# Substitutions in a nanobody against a Micrococcales nucleotidyltransferase family protein

The target was a nucleotidyltransferase family protein from Micrococcales.

Target sequence: MGTVTRQSESLRAAIACHRDALDAILARYAATNPRIFGSVARGDATPDSDIDLMVDLLPRRGNELLRVSGIAEELSEVLGTRVDVVTASLLRGEVSSTALADLVRV

Starting nanobody, numbered sequentially along the chain: QVQLQESGGGLVQPGGSLRLSCAASGSISRSYVMGWYRQAPGKQREPVAISFSRRLAFYAEPVKGRFTISRDNAQNKVYLQMNSLKPEDTAVYYCWLLDVKSREISWGQGTQVTVSS

Folding the sequences together gives this model.
Amino acid sequence: MGTVTRQSESLRAAIACHRDALDAILARYAATNPRIFGSVARGDATPDSDIDLMVDLLPRRGNELLRVSGIAEELSEVLGTRVDVVTASLLRGEVSSTALADLVRV
Amino acid sequence: QVQLQESGGGLVQPGGSLRLSCAASGSISRSYVMGWYRQAPGKQREPVAISFSRRLAFYAEPVKGRFTISRDNAQNKVYLQMNSLKPEDTAVYYCWLLDVKSREISWGQGTQVTVSS
Repeated sequence: MGTVTRQSESLRAAIACHRDALDAILARYAATNPRIFGSVARGDATPDSDIDLMVDLLPRRGNELLRVSGIAEELSEVLGTRVDVVTASLLRGEVSSTALADLVRV
Repeated sequence: QVQLQESGGGLVQPGGSLRLSCAASGSISRSYVMGWYRQAPGKQREPVAISFSRRLAFYAEPVKGRFTISRDNAQNKVYLQMNSLKPEDTAVYYCWLLDVKSREISWGQGTQVTVSS
């Protein structure tokens, strides 16, 4: 039985405490199926650790790069800790040229 | 207001390497995206490599496997290691930052990379 760090427990509690805000943020970005991974999920987070969150994005609801970045920003504000948000497809490098072009036009 | 300071460009022979560096300063939000775009003569500015976070980066197809982007969030820096350089990599390389909260985009002044034998 491994020991869960105090930081991991604190971050898990913060996520649970703010679940309604998390759900509201995800809904505004048309994102679903949130799941924590990385050090918080393993229980070995330190004070320097980010929260790693994977989501699914509903298709055709806007630029996926801006959506994951926006979720990350809003959750970081709510939780007081840096949040990294990804999707499986973005981790595989599946990014359209249109999504990248929109970044320079913002 | 964000200021970007680039370094590391220059002239190199085909097959050579260069490392670009960019430091961001000023009022930067907690969440920001940094990366590199390039513009060759007569072409539109195009993305090269973009670091979205510690876990998420994008590379344009022509540079995959040859270029590596990395970032230092503590110092607000981004680096581009360019290996196996080819003449078609010749361009002005621009550091780029998107502040996610303000949605403001900042550009560096650009640094020339020339790959020529």

Binding was never measured, and every structure and outcome described here came from a computational prediction.

## S to T at position 53, V to E at position 100

The first candidate, S to T at 53 with V to E at 100, ranked worse than the starting design, which remained the reference. In CDR2, S53 had rested on target D84, and in CDR3, V100 had lain against target S69 and E73. The candidate could not be placed reliably. Repulsion between the new glutamate and target E73 was plausible, but neither substitution was tested alone.

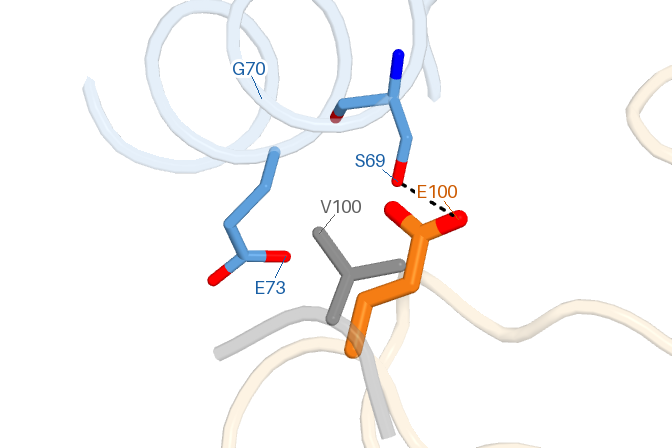
V to E at position 100 near target S69, G70 and E73, with the old side chain gray, the new one orange and the target blue. The close-ups each come from a single predicted structure, whose polar contacts are dashed; only those that persist from model to model count as bonds in the text.

## W to V at position 96, I to D at position 105

Predicted affinity fell sharply with W to V at 96 and I to D at 105. These CDR3 residues had covered target L103 and V104, respectively. No dependable pose emerged, perhaps because a smaller side chain and a carboxylate made poor partners for that hydrophobic stretch.

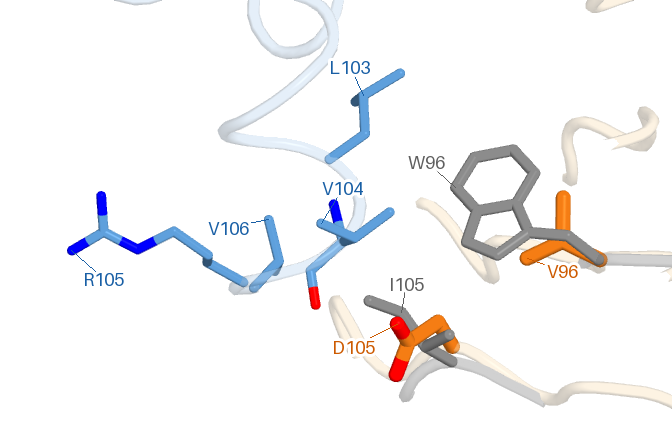
W to V at position 96 and I to D at position 105, overlaid on the earlier pose beside target L103 through V106.

## W to Y at position 96

On its own, W to Y at 96 outperformed the starting design in silico and became the reference. Tryptophan had simply leaned on target L103, whereas tyrosine made a hydrogen bond to its backbone. The gain probably came from keeping an aromatic ring while adding a well-placed hydroxyl.

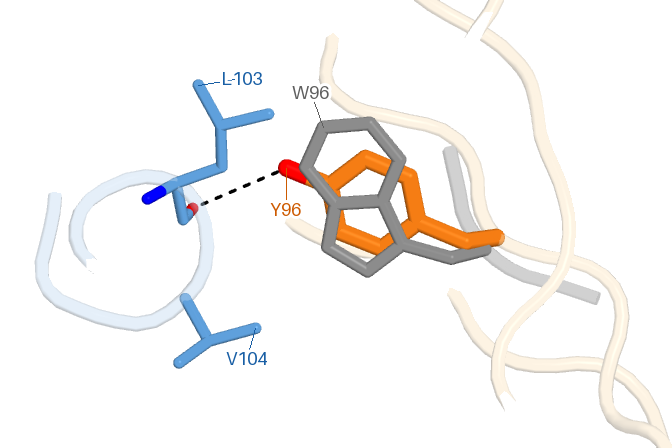
W to Y at position 96 beside target L103 and V104.

## S to F at position 31, F to L at position 52

Combining S to F at 31 with F to L at 52 was computed to be favorable, and both were carried forward. In CDR1, S31 had hydrogen-bonded to target E73; phenylalanine gave up that bonding and spread across target E73, S76 and R82. In CDR2, leucine kept the contact of F52 with target L65 but no longer reached L103.

Elsewhere, binder P47 met target L100, binder R55 met target V86, and binder L98 eased away from target V106. Binder R30 came near the like-charged target R82. Broader packing may have outweighed that repulsion, though the credit could not be divided between the substitutions.

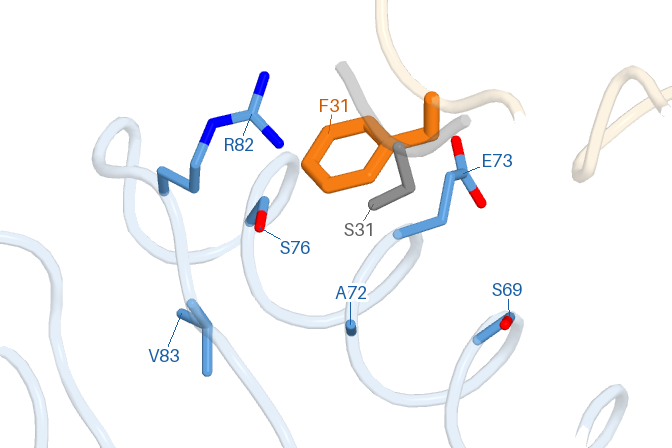
S to F at position 31 among target A72, E73, S76 and R82.

## V to I at position 33, R to M at position 55

Predicted affinity rose with V to I at 33 and R to M at 55, making this candidate the reference. In CDR1, valine had only grazed target S69, and isoleucine also brushed L66. In CDR2, R55 had formed a salt bridge with target D52 while lying against F37 and V86. Methionine lost the bridge, kept both hydrophobic partners and added target D84. The site thus appeared content with a flexible nonpolar chain, although either substitution could have supplied the gain.

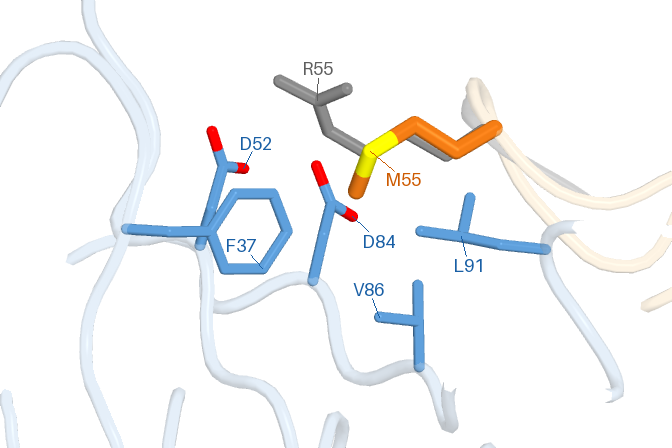
R to M at position 55 with target F37, D52, D84 and V86.

## I to S at position 33, L to V at position 98

The pairing of I to S at 33 and L to V at 98 ranked far worse and was dropped. Binder I33 had lightly touched target L66 and S69, as binder L98 had target L66, L103 and V106. Such faint contacts did not explain why the candidate lacked a credible pose; these side chains may have supported the binder's own loops.

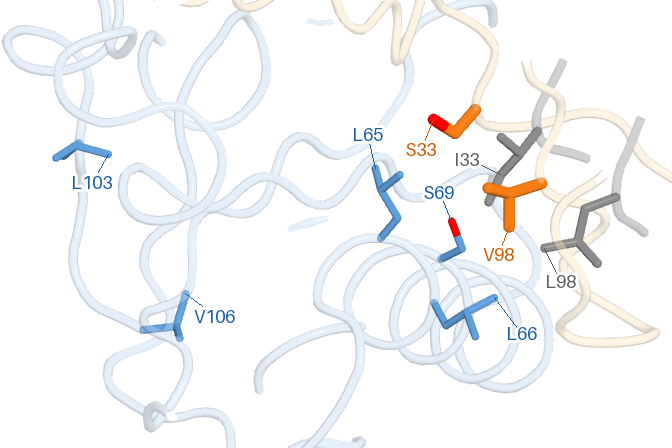
I to S at position 33 and L to V at position 98 near target L66, S69, L103 and V106.

## L to Y at position 56, K to Y at position 101

With L to Y at 56 and K to Y at 101, the candidate badly underperformed the reference in silico. Binder L56 had nestled among target V86, L90 and L91, and binder K101 had lain against target E73. The new complex was too uncertain to interpret. Crowding at the leucine site and loss of a positive charge beside the glutamate were both possible causes.

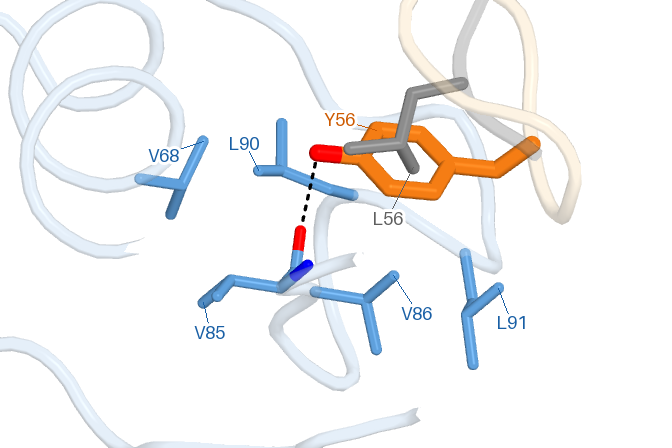
L to Y at position 56 with target V86, L90 and L91.

## Y to M at position 59

The single substitution Y to M at 59 was computed to be strongly unfavorable. This CDR2 tyrosine had only skimmed target L100, and methionine found no stable partner. Binder P47 and I50 both lost target L100, and binder M55 traded target F37 for L90, while binder S53 gained a hydrogen bond to target R82. Changes so widespread suggested that the ring had helped position its neighbors.

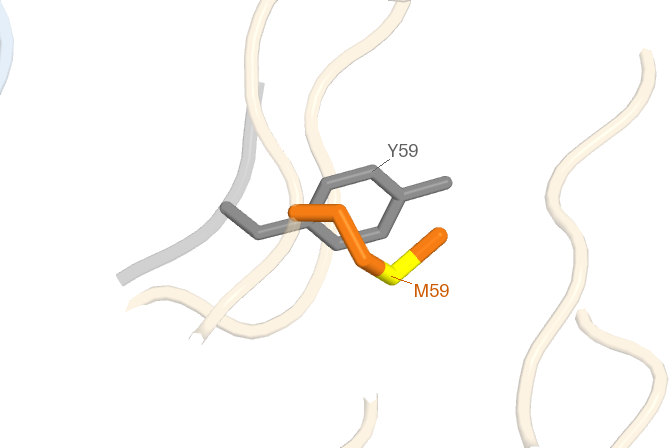
Y to M at position 59, with no target residue near enough to draw.

## Y to S at position 96, L to Y at position 98

Predicted affinity fell when Y to S at 96 accompanied L to Y at 98. Serine lost both the packing and the backbone hydrogen bond at target L103. Binder Y98 settled against target L66 and V106 more closely than leucine had, while binder R103 left L66. The added packing apparently did not repay these losses.

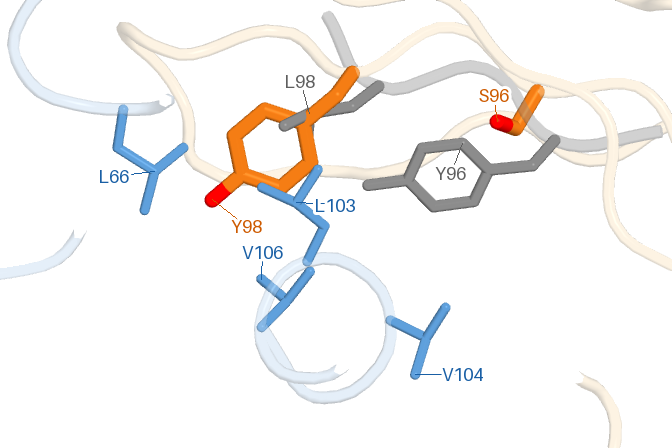
Y to S at position 96 and L to Y at position 98 beside target L66, L103, V104 and V106.

## F to L at position 58, R to S at position 103

Together, F to L at 58 and R to S at 103 ranked worse than the reference. In CDR2, leucine retained the phenylalanine's partners, target L65, L90, G93 and V95. In CDR3, arginine had rested on target L66, but serine merely brushed V106, and binder Y96 stopped packing against target L103. The lost contacts pointed tentatively to the CDR3 substitution.

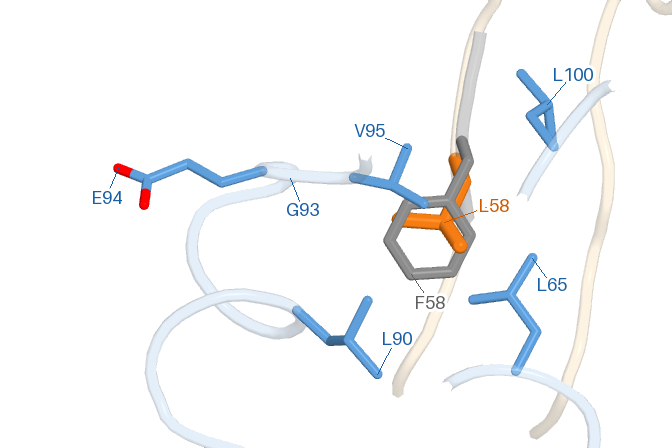
F to L at position 58 among target L65, L90, G93 and V95.

## F to H at position 31, I to T at position 33

A large fall in predicted affinity followed F to H at 31 with I to T at 33. Histidine stayed on target A72 and E73 and hydrogen-bonded to E73 and the V83 backbone, but surrendered S76 and R82. Threonine exchanged light contacts with target L66 and S69 for one with L103. Binder M55 also lost target D84. New hydrogen bonds seemed a poor replacement for nonpolar bulk in CDR1.

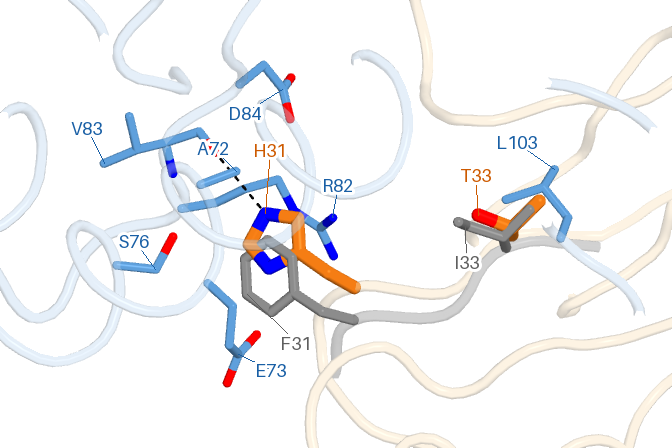
F to H at position 31 and I to T at position 33 with target A72, E73, S76, R82, V83 and L103.

## L to W at position 56, Y to W at position 96

The candidate carrying L to W at 56 and Y to W at 96 ranked far worse. It had no trustworthy pose, so its contacts could not be read. Tryptophan may have been too large for the leucine's place among target V86, L90 and L91, and the reversion at 96 removed the hydroxyl suited to the backbone of target L103.

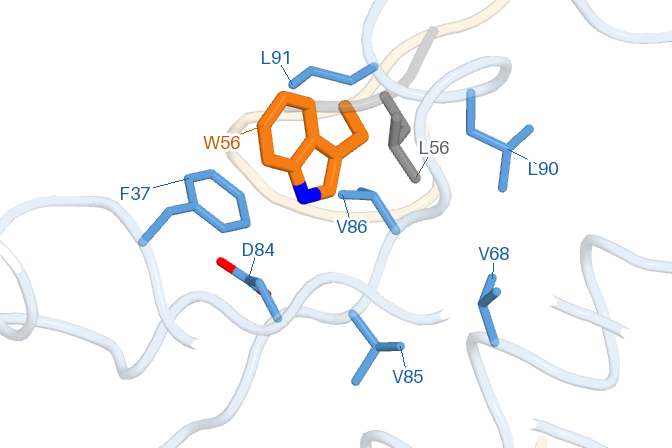
L to W at position 56 near target F37, V86, L90 and L91.

## L to I at position 56, R to E at position 103

Making L to I at 56 alongside R to E at 103 was computed to be highly unfavorable. Isoleucine held target V86 and L90 but missed L91, and glutamate lay on target V106 instead of the arginine's partner, L66. Altered branching, charge reversal or both could have been responsible.

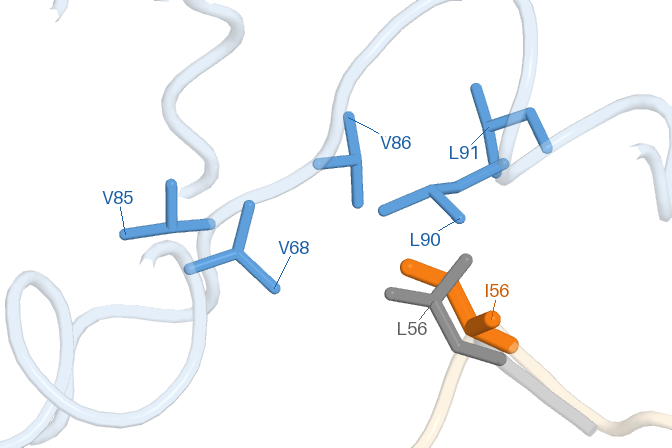
L to I at position 56 beside target V86, L90 and L91.

## L to Y at position 98, R to N at position 103

The combination of L to Y at 98 and R to N at 103 underperformed in silico. Tyrosine replaced the leucine's glancing contacts with packing against target L66, while asparagine left L66 and only grazed target V106. Once again a larger residue at 98 brought no net benefit, although its own effect was not isolated.

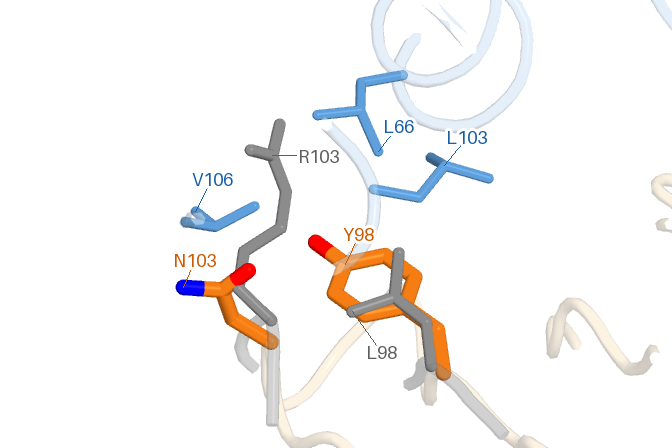
L to Y at position 98 and R to N at position 103 with target L66, L103 and V106.

## F to L at position 58

Tested alone, F to L at 58 ranked about level with the reference, which was retained. Leucine again covered target L65, L90, G93 and V95, while binder P47 reached target A101 and binder K64 hydrogen-bonded to the backbone of target G93. The ring thus seemed dispensable, further implicating R to S at 103 in the earlier pairing.

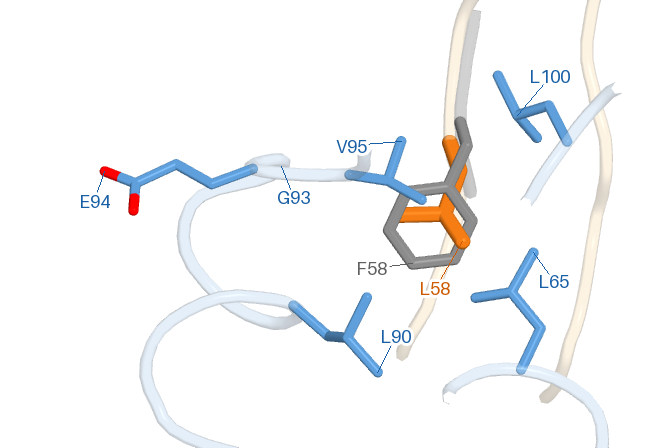
F to L at position 58 with target L65, L90, G93, V95 and L100.

## Y to W at position 96

Predicted affinity fell with Y to W at 96 alone. Tryptophan still lay against target L103 but lacked the backbone hydrogen bond, supporting a role for the tyrosine hydroxyl. Binder R103 also lost target L66. The decline was smaller than when position 56 carried tryptophan too, suggesting that the bulk there had done additional harm.

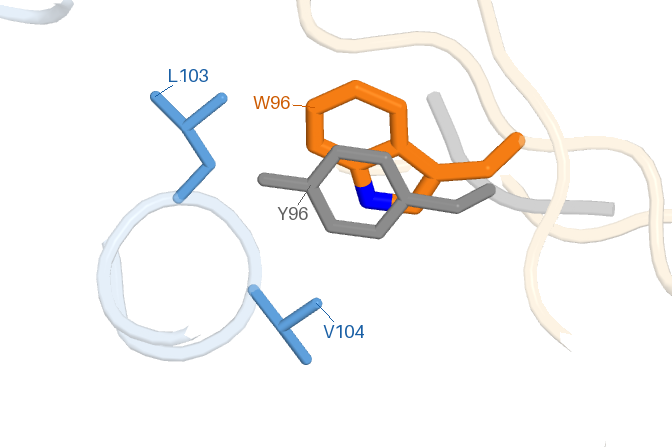
Y to W at position 96 beside target L103 and V104.

## I to E at position 50

By itself, I to E at 50 ranked far worse. This CDR2 isoleucine had sat against target L100 and L103, and the glutamate version could not be positioned with any certainty. The likely cost was placing a charge between leucines that offered it no polar partner.

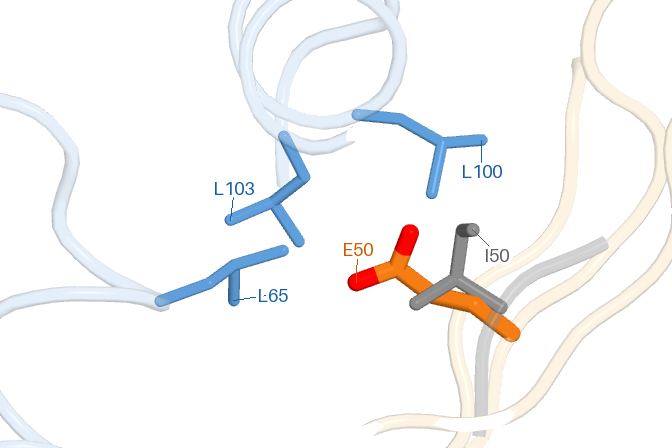
I to E at position 50 near target L65, L100 and L103.

## Y to F at position 59, R to K at position 103

Predicted affinity was essentially unchanged by Y to F at 59 with R to K at 103, and the reference stood. Phenylalanine skimmed target L100 as tyrosine had, consistent with the ring mattering more than the hydroxyl. Lysine gave up target L66 and made no lasting contact. Since serine, asparagine and glutamate at 103 had all appeared in poorer candidates, positive charge may have counted for more than that packing.

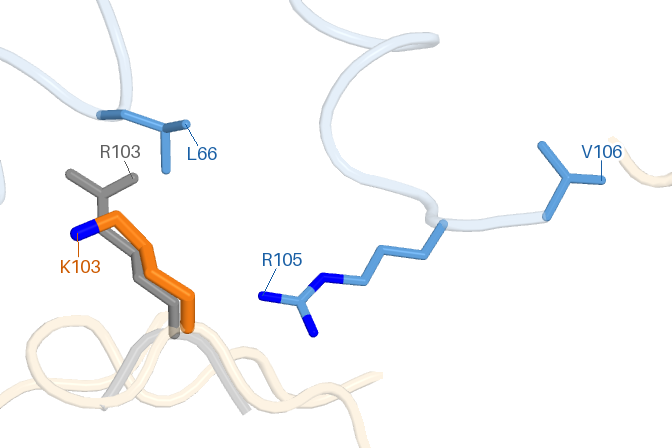
R to K at position 103 with target L66, R105 and V106.

## R to S at position 30, F to T at position 31

With R to S at 30 and F to T at 31, the candidate underperformed in silico by a wide margin. Binder R30 had made a backbone hydrogen bond with target R82 despite their like charges, and binder F31 had spanned target A72, E73, S76 and R82. No reliable arrangement was found. Any relief of repulsion was perhaps outweighed by losing the ring.

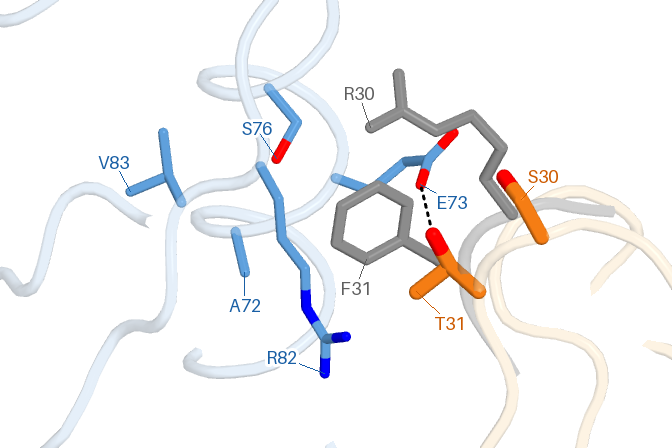
R to S at position 30 and F to T at position 31 near target A72, E73, S76 and R82.

## The resulting design and what the predictions favored

The best design was the fifth candidate, which ranked far better than the start and had a confidently predicted interface. It carried S to F at 31, V to I at 33, F to L at 52, R to M at 55 and W to Y at 96.

Final sequence: QVQLQESGGGLVQPGGSLRLSCAASGSISRFYIMGWYRQAPGKQREPVAISLSRMLAFYAEPVKGRFTISRDNAQNKVYLQMNSLKPEDTAVYYCYLLDVKSREISWGQGTQVTVSS

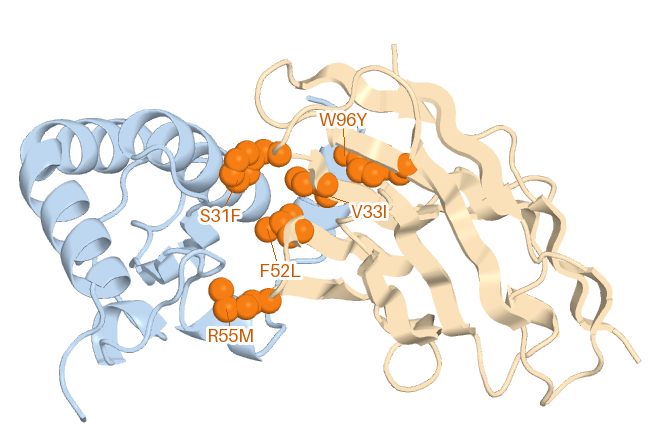
The whole final complex, with the target pale blue, the binder pale orange and side chains that differ from the start as orange spheres.

The predictions favored a largely nonpolar CDR2 with closely fitted side chains: I50 against target L100 and L103, L52 against target L65, M55 against target F37 and V86, and L56 among target V86, L90 and L91. Position 58 accepted phenylalanine or leucine. Binder R54, never varied, supplied salt bridges to target D50, D52 and D84.

On either side, they favored binder F31 across the target helix bearing E73, and binder Y96 bonded to the backbone of target L103, with binder Y37, I105 and W107 around target V104. The better-ranked designs also kept an aromatic ring at 59, aliphatic bulk at 33 and 98, and a positive residue at 103.

The clearest things to avoid were glutamate at 50, methionine at 59 and loss of the tyrosine at 96. Paired substitutions also argued, less directly, against acids at binder positions 100, 103 and 105, larger or differently branched residues at 56, and small polar residues at 31 and 33.